# Reading a minibinder interface on adenylyl-sulfate kinase

Target, adenylyl-sulfate kinase from an unclassified Nitrospirota bacterium (possibly one domain): MSATSFCIWFTGLPASGKSTLAGAVAEEMRRRGLDPVVLESDAMRRLLTPEPDYSEKERDWFYGAVVELARMFVEKGVPVLIDATGNRRAYRARGRRVLPLFAEVFVDTPLDVCMDRDPKGIYTKGRAGESRTVPGLGASYEAPESPEVFCRGNEPAETGASKVLAFMEERGWIERANG

Starting minibinder, 73 residues: DAREEVEEAMEKFIKEVRAYMKIQRKIEKAADDDDDDDEDYEELLAELARERKKLEYALDEFLRARREYRRER

Modelled complex:
Amino acid sequence: MSATSFCIWFTGLPASGKSTLAGAVAEEMRRRGLDPVVLESDAMRRLLTPEPDYSEKERDWFYGAVVELARMFVEKGVPVLIDATGNRRAYRARGRRVLPLFAEVFVDTPLDVCMDRDPKGIYTKGRAGESRTVPGLGASYEAPESPEVFCRGNEPAETGASKVLAFMEERGWIERANG
Amino acid sequence: DAREEVEEAMEKFIKEVRAYMKIQRKIEKAADDDDDDDEDYEELLAELARERKKLEYALDEFLRARREYRRER
Repeated sequence: MSATSFCIWFTGLPASGKSTLAGAVAEEMRRRGLDPVVLESDAMRRLLTPEPDYSEKERDWFYGAVVELARMFVEKGVPVLIDATGNRRAYRARGRRVLPLFAEVFVDTPLDVCMDRDPKGIYTKGRAGESRTVPGLGASYEAPESPEVFCRGNEPAETGASKVLAFMEERGWIERANG
Repeated sequence: DAREEVEEAMEKFIKEVRAYMKIQRKIEKAADDDDDDDEDYEELLAELARERKKLEYALDEFLRARREYRRER
């Protein structure tokens, strides 16, 4: 019988580096013999809302679905990493209420740095008026008030990953690496 | 071939997730409608329970396929 596993939500502005950090954490977990599921919001939207309107009602439904998926996996003993801005605190708070072992990782990258990076052209579209749903431009982003792990957007992903893994070790969610 | 099994199981699992969520939306709408027949609402709840079982099965199949793929690597 599998014990219930844990969920970590990586949040931050688009282009903050949160996906790179989540990937680095997942890679290290796999190196240690764990097999996390990564629920990345762009991929999940293509599957769950293939014709998105990005309204608040749709976002609420979408993040509810993501949290329910995470719940199903953790109940089967599979660790989950959520890689999603989840711009409102309420979306992430739902994960915290529903999931027994939950933590938020905040990748704090200033908006102007995110806009300069813009690897997907998200901010370019937002500035041109093509989208009013970009967090930080048309849609607000509500930073976590008390994230379990805080990472600066300019630190190497390996450094951030070490912090997240140390957190998981301190909580007893994974075994400590022997040194 | 093991990678193809994981991909197929994932697609099937996502299909069931979409189906499950669609029924939930119908139930939410029915709960808000004063004129709905209680029999229709109960039928939606029964449909949700059946779809939940399909979803759990698809999830278990996805996790089995995923474990097989990882073990072979």

The site centres on the target helix carrying Trp61, Leu69, Met72, Phe73 and Lys76, flanked by Leu47 and Leu48 and by a loop holding Asp35 and Pro36. The binder faces it with two helices. None of these binders has been made or tested, so every structure and outcome is a prediction. Each mutant carries one binder substitution and is compared with the current lead, initially the starting design.

## Helix 1 and the binder's tail

Q: Is predicted binding lost with Ile14→Leu?

A: No, it's preserved. In helix 1, isoleucine rests against target Leu47, and leucine does the same while also reaching Leu69. This hydrophobic spot seems to accept either shape. The lead keeps Ile14.

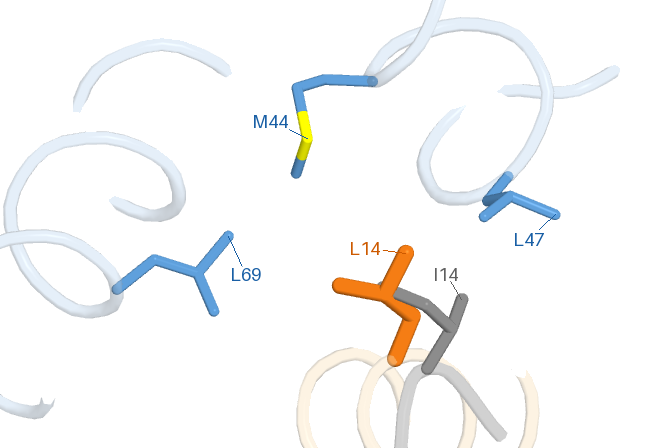
Ile14→Leu beside target Met44, Leu47 and Leu69, with the old side chain gray, the new one orange and target residues blue. Only one of the repeated predictions is pictured each time, with dashes for its possible hydrogen bonds; the description keeps to bonds found in a majority of the models.

Q: True or false: the Arg73→Gln mutant is predicted to outperform the current lead.

A: True, and it becomes the new lead. Neither side chain at this last binder position makes lasting contact with the target, so the contacts do not explain the gain.

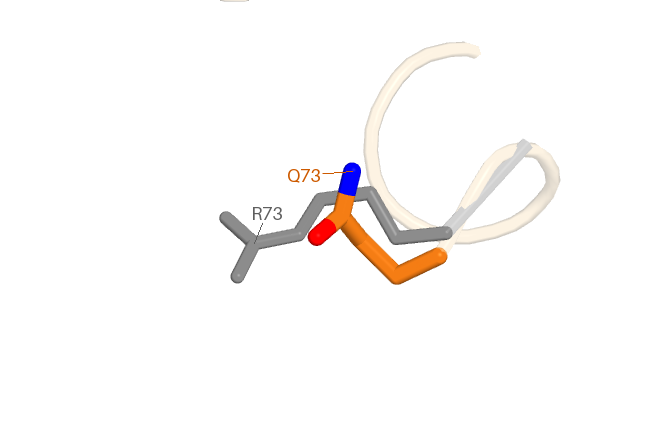
Arg73→Gln, with no target residue close enough to draw.

## Helix 2

Q: Is the Arg70→Ala mutant expected to bind worse?

A: Yes, worse, so Arg70 stays. The arginine lies against target Asp35 and forms a salt bridge with it, whereas alanine loses touch with the target. That attraction apparently outweighs any repulsion from target Arg30 nearby.

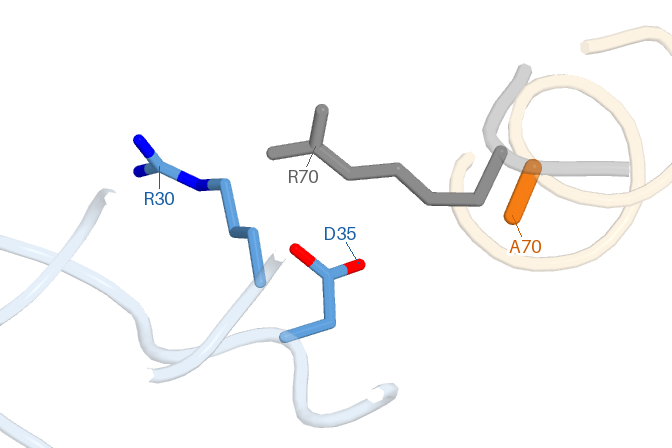
Arg70→Ala near target Arg30 and Asp35.

Q: Does Glu56→Arg make the modelled association less stable?

A: Yes, much less, and Glu56 is retained. The glutamate only grazes target Lys76 in the current lead, yet the mutant cannot be placed on the target with confidence. Putting a positive charge beside the lysine is a plausible cause.

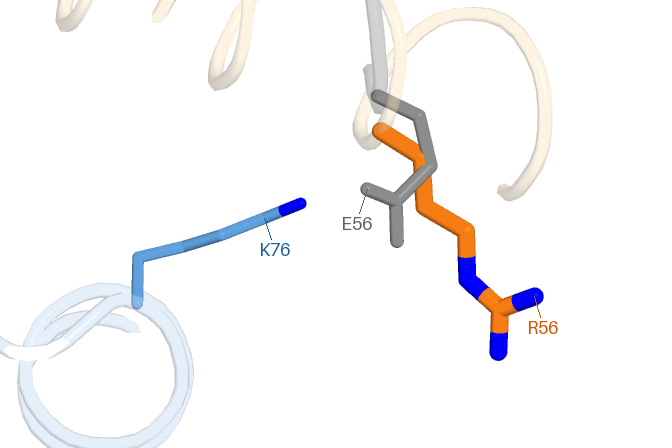
Glu56→Arg near target Lys76.

Q: State whether Phe62→Ile is favourable or unfavourable for predicted binding.

A: Unfavourable, so Phe62 stays. Both side chains touch target Phe73. Elsewhere, binder Met10 picks up target Val37 and Phe73, while binder Ile14 loses Leu69. A flat ring may fit Phe73 better than a smaller, branched side chain, though the contacts leave this uncertain.

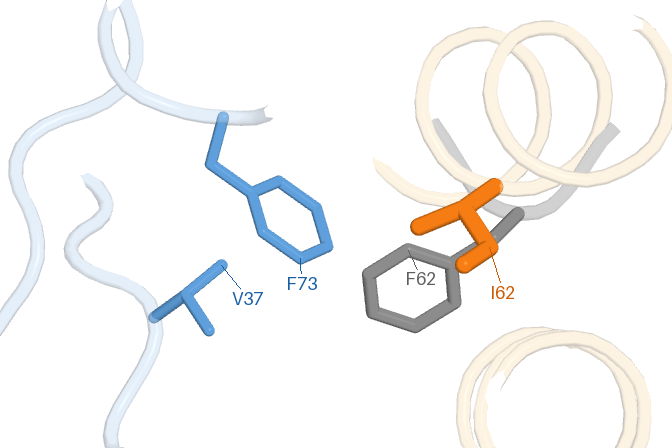
Phe62→Ile beside target Val37 and Phe73.

Q: Is predicted binding lost with Arg66→Leu?

A: Yes, it declines sharply, and the mutant is dropped. Arg66 lies against target Asp35, forms a salt bridge with it, and hydrogen-bonds to the backbone of Asp35 and Pro36. Leucine's side chain offers neither charge nor hydrogen bonds, which may be why no reliable binding arrangement emerges.

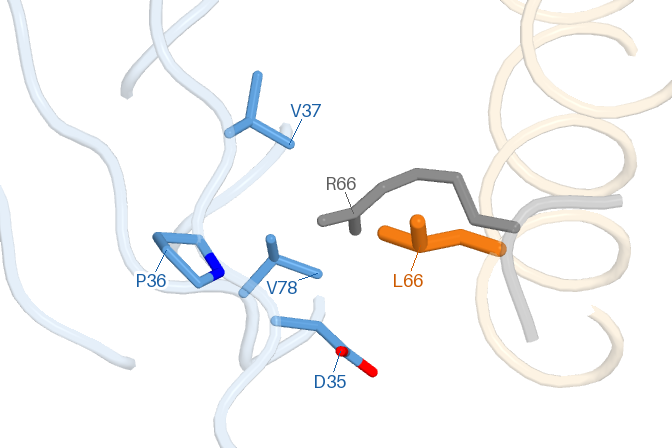
Arg66→Leu near target Asp35, Pro36, Val37 and Val78.

## Charged positions on both helices

Q: True or false: the Glu11→Arg mutant is predicted to outperform the current lead.

A: False, the two roughly tie, and Glu11 stays. This helix 1 glutamate just brushes target Leu47, and arginine makes no lasting contact. Binder Arg18 also slips off target Pro50. Charge seems to matter little at this fringe position.

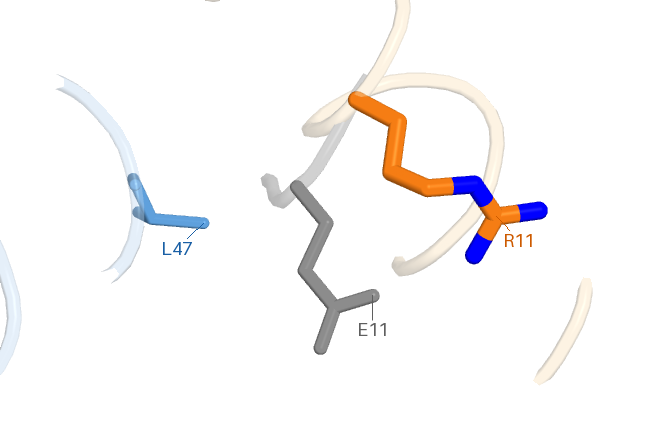
Glu11→Arg near target Leu47.

Q: Is the Asp60→Lys mutant expected to bind worse?

A: Yes, far worse, so Asp60 remains. From helix 2, the aspartate forms a salt bridge with target Lys76, while lysine makes no stable contact. Losing the negative partner for Lys76 probably accounts for the drop, and repulsion may add to it.

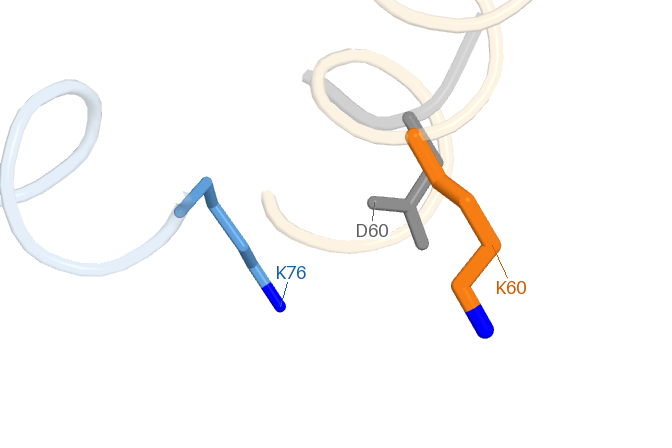
Asp60→Lys near target Lys76.

Q: Does Glu28→Phe make the modelled association less stable?

A: No, it becomes more stable, and this mutant takes the lead. Neither side chain at this helix 1 position steadily touches the target. Binder Arg18 trades packing on target Leu48 for Leu47, while binder Phe13 loses Met72 and Ile14 loses Leu69. These shifts offer no clear explanation.

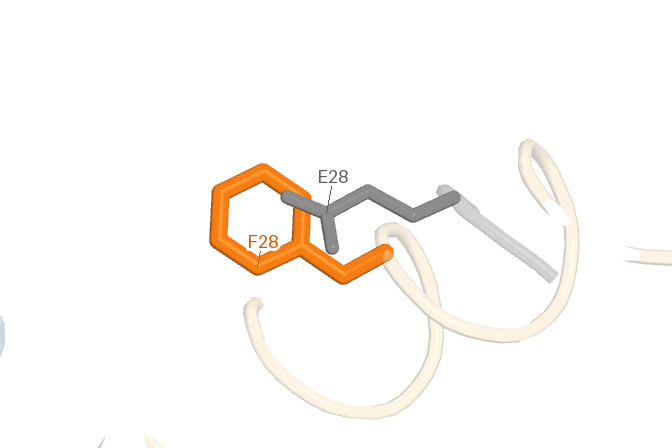
Glu28→Phe, with no target residue close enough to draw.

Q: State whether Arg18→Tyr is favourable or unfavourable for predicted binding.

A: Strongly unfavourable, so Arg18 is kept. Arginine lies against target Leu47, whereas tyrosine settles on Leu48 and Trp61, and the binder shifts. Binder Phe13 gains target Met72 and Ile14 gains Met44, but helix 2 loses Glu56's salt bridge with Lys76 and Leu63's packing on Val78. The rigid ring may be accommodated at the other helix's expense.

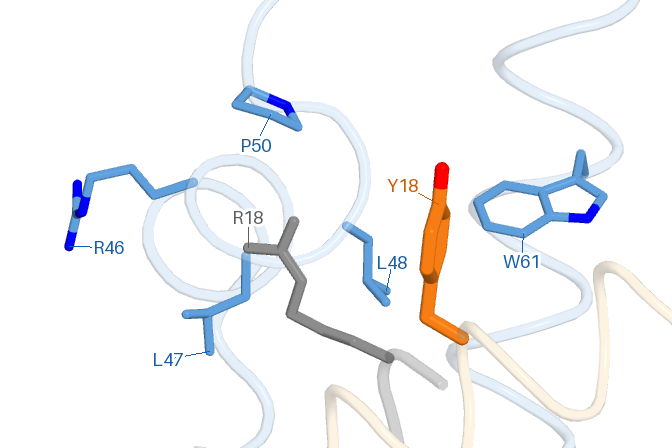
Arg18→Tyr among target Arg46, Leu47, Leu48, Pro50 and Trp61.

Q: Is predicted binding lost with Arg66→Lys?

A: Yes, it falls steeply, and Arg66 stays. Lysine keeps the salt bridge and backbone hydrogen bond with target Asp35, but loses the packing there and the hydrogen bond to Pro36. Binder Arg18 also leaves target Leu47. Together with the leucine mutant, this suggests that the loop needs arginine's broad guanidinium group as well as its charge.

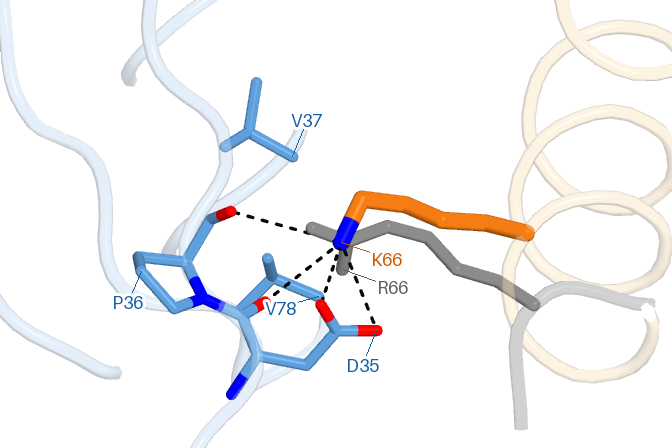
Arg66→Lys near target Asp35, Pro36, Val37 and Val78.

## Along the target's central helix

Q: True or false: the Phe13→Gln mutant is predicted to outperform the current lead.

A: False, it underperforms and is set aside. In helix 1, phenylalanine packs against target Phe73; glutamine touches Leu69 instead, and the binder moves. Binder Met10, Glu11 and Ile14 find new packing, but Arg18 loses target Leu47 and Glu56 loses its salt bridge with Lys76. A polar amide probably suits this hydrophobic surface poorly.

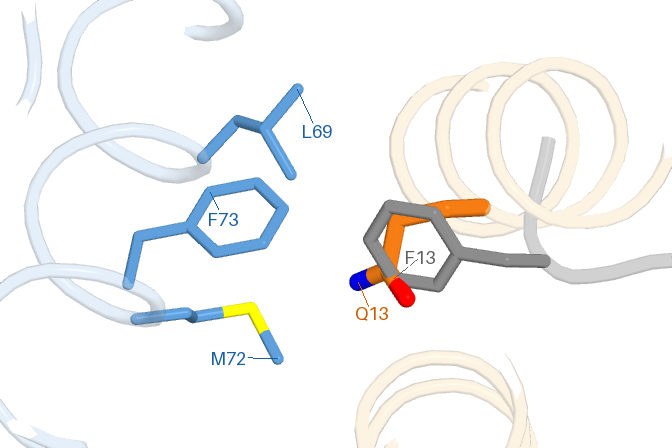
Phe13→Gln beside target Leu69, Met72 and Phe73.

Q: Is the Asp60→Gln mutant expected to bind worse?

A: Yes, much worse, so Asp60 stays. The salt bridge with target Lys76 gives way to a glancing contact, and binder Arg18 moves from target Leu47 to Pro50. Since neutral glutamine and positive lysine are both costly, the missing acid is the likely common cause.

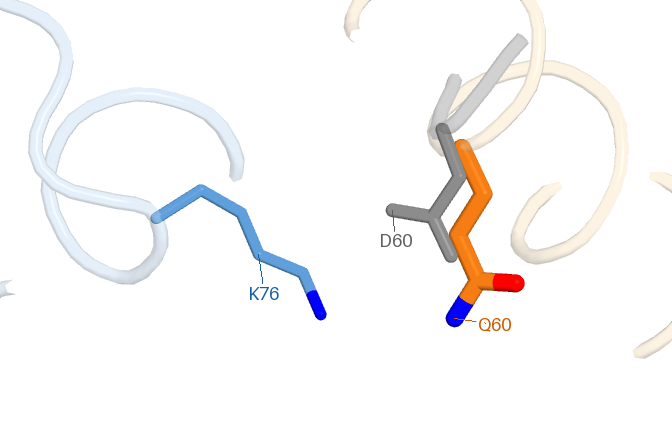
Asp60→Gln near target Lys76.

Q: Does Tyr20→Asn make the modelled association less stable?

A: Yes, less stable, and Tyr20 is retained. Its ring extends from helix 1 onto target Met72, a contact that asparagine does not make. Binder Arg18 also loses target Leu47. Asparagine is probably too short and polar to cover the methionine.

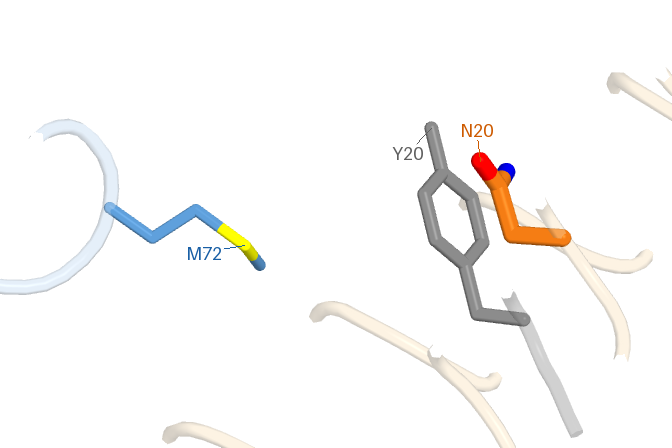
Tyr20→Asn near target Met72.

Q: State whether Glu56→Lys is favourable or unfavourable for predicted binding.

A: Very unfavourable, so the lead is unchanged. Glu56 now forms a salt bridge with target Lys76, whereas lysine finds no steady partner. As with arginine here, replacing attraction with like-charge repulsion would explain the result.

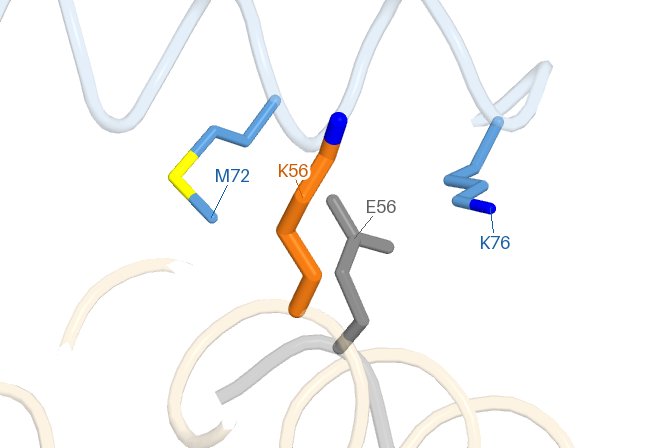
Glu56→Lys near target Met72 and Lys76.

Q: Is predicted binding lost with Met21→Phe?

A: No, it improves greatly, and this mutant becomes the lead. In helix 1, methionine packs against target Leu48, Trp61, Ala65 and Glu68. Phenylalanine keeps all of these and adds Leu69, which binder Val17 gives up. Binder Tyr20 gains packing and a hydrogen bond with target Glu68, and binder Asp32 reaches Lys57. The ring probably fills this largely hydrophobic patch more completely.

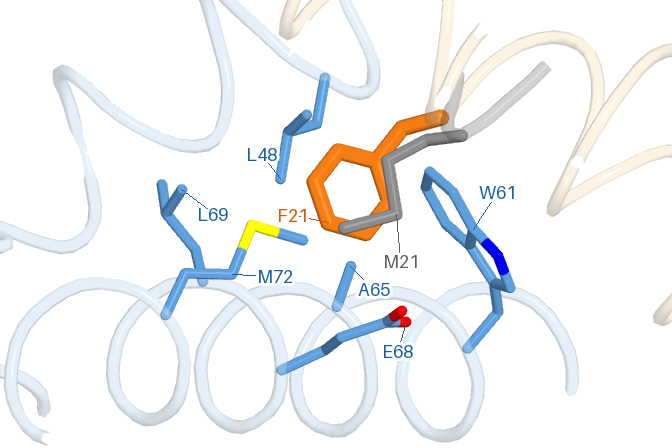
Met21→Phe among target Leu48, Trp61, Ala65, Glu68, Leu69 and Met72.

## The interface as a whole

The best design carries Met21→Phe/Glu28→Phe/Arg73→Gln and is predicted to bind far better than the start, with a confidently modelled interface.

Final sequence: DAREEVEEAMEKFIKEVRAYFKIQRKIFKAADDDDDDDEDYEELLAELARERKKLEYALDEFLRARREYRREQ

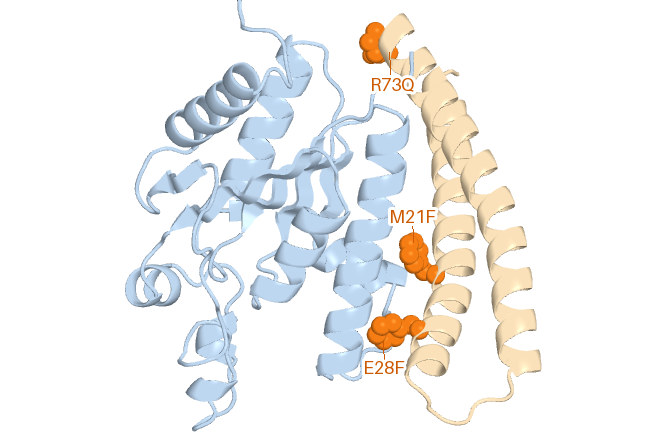
The final complex, with the target pale blue, the binder pale orange and side chains that differ from the start as orange spheres.

The predictions favour aromatic side chains over the target's hydrophobic centre: binder Phe21 between target Leu48, Trp61 and Leu69, Tyr20 on Met72 and Glu68, and Phe13 and Phe62 on Phe73. Binder position 14 accepts isoleucine or leucine against target Leu47. Binder Leu55, Leu59 and Leu63 add packing, though they are never varied. Binder Phe28 reaches target Lys57 and Trp61 in the final model, while the benefit of Gln73 remains unexplained.

Around that centre, the predictions favour matched charges: binder Glu56 and Asp60 facing target Lys76, and binder Arg66 and Arg70 at the Asp35 loop. They argue against positive residues at binder positions 56 and 60, removing the acid at 60, replacing Arg66 even with lysine, trimming Arg70 to alanine, putting tyrosine at 18, and exchanging the rings at 13, 20 and 62 for smaller side chains.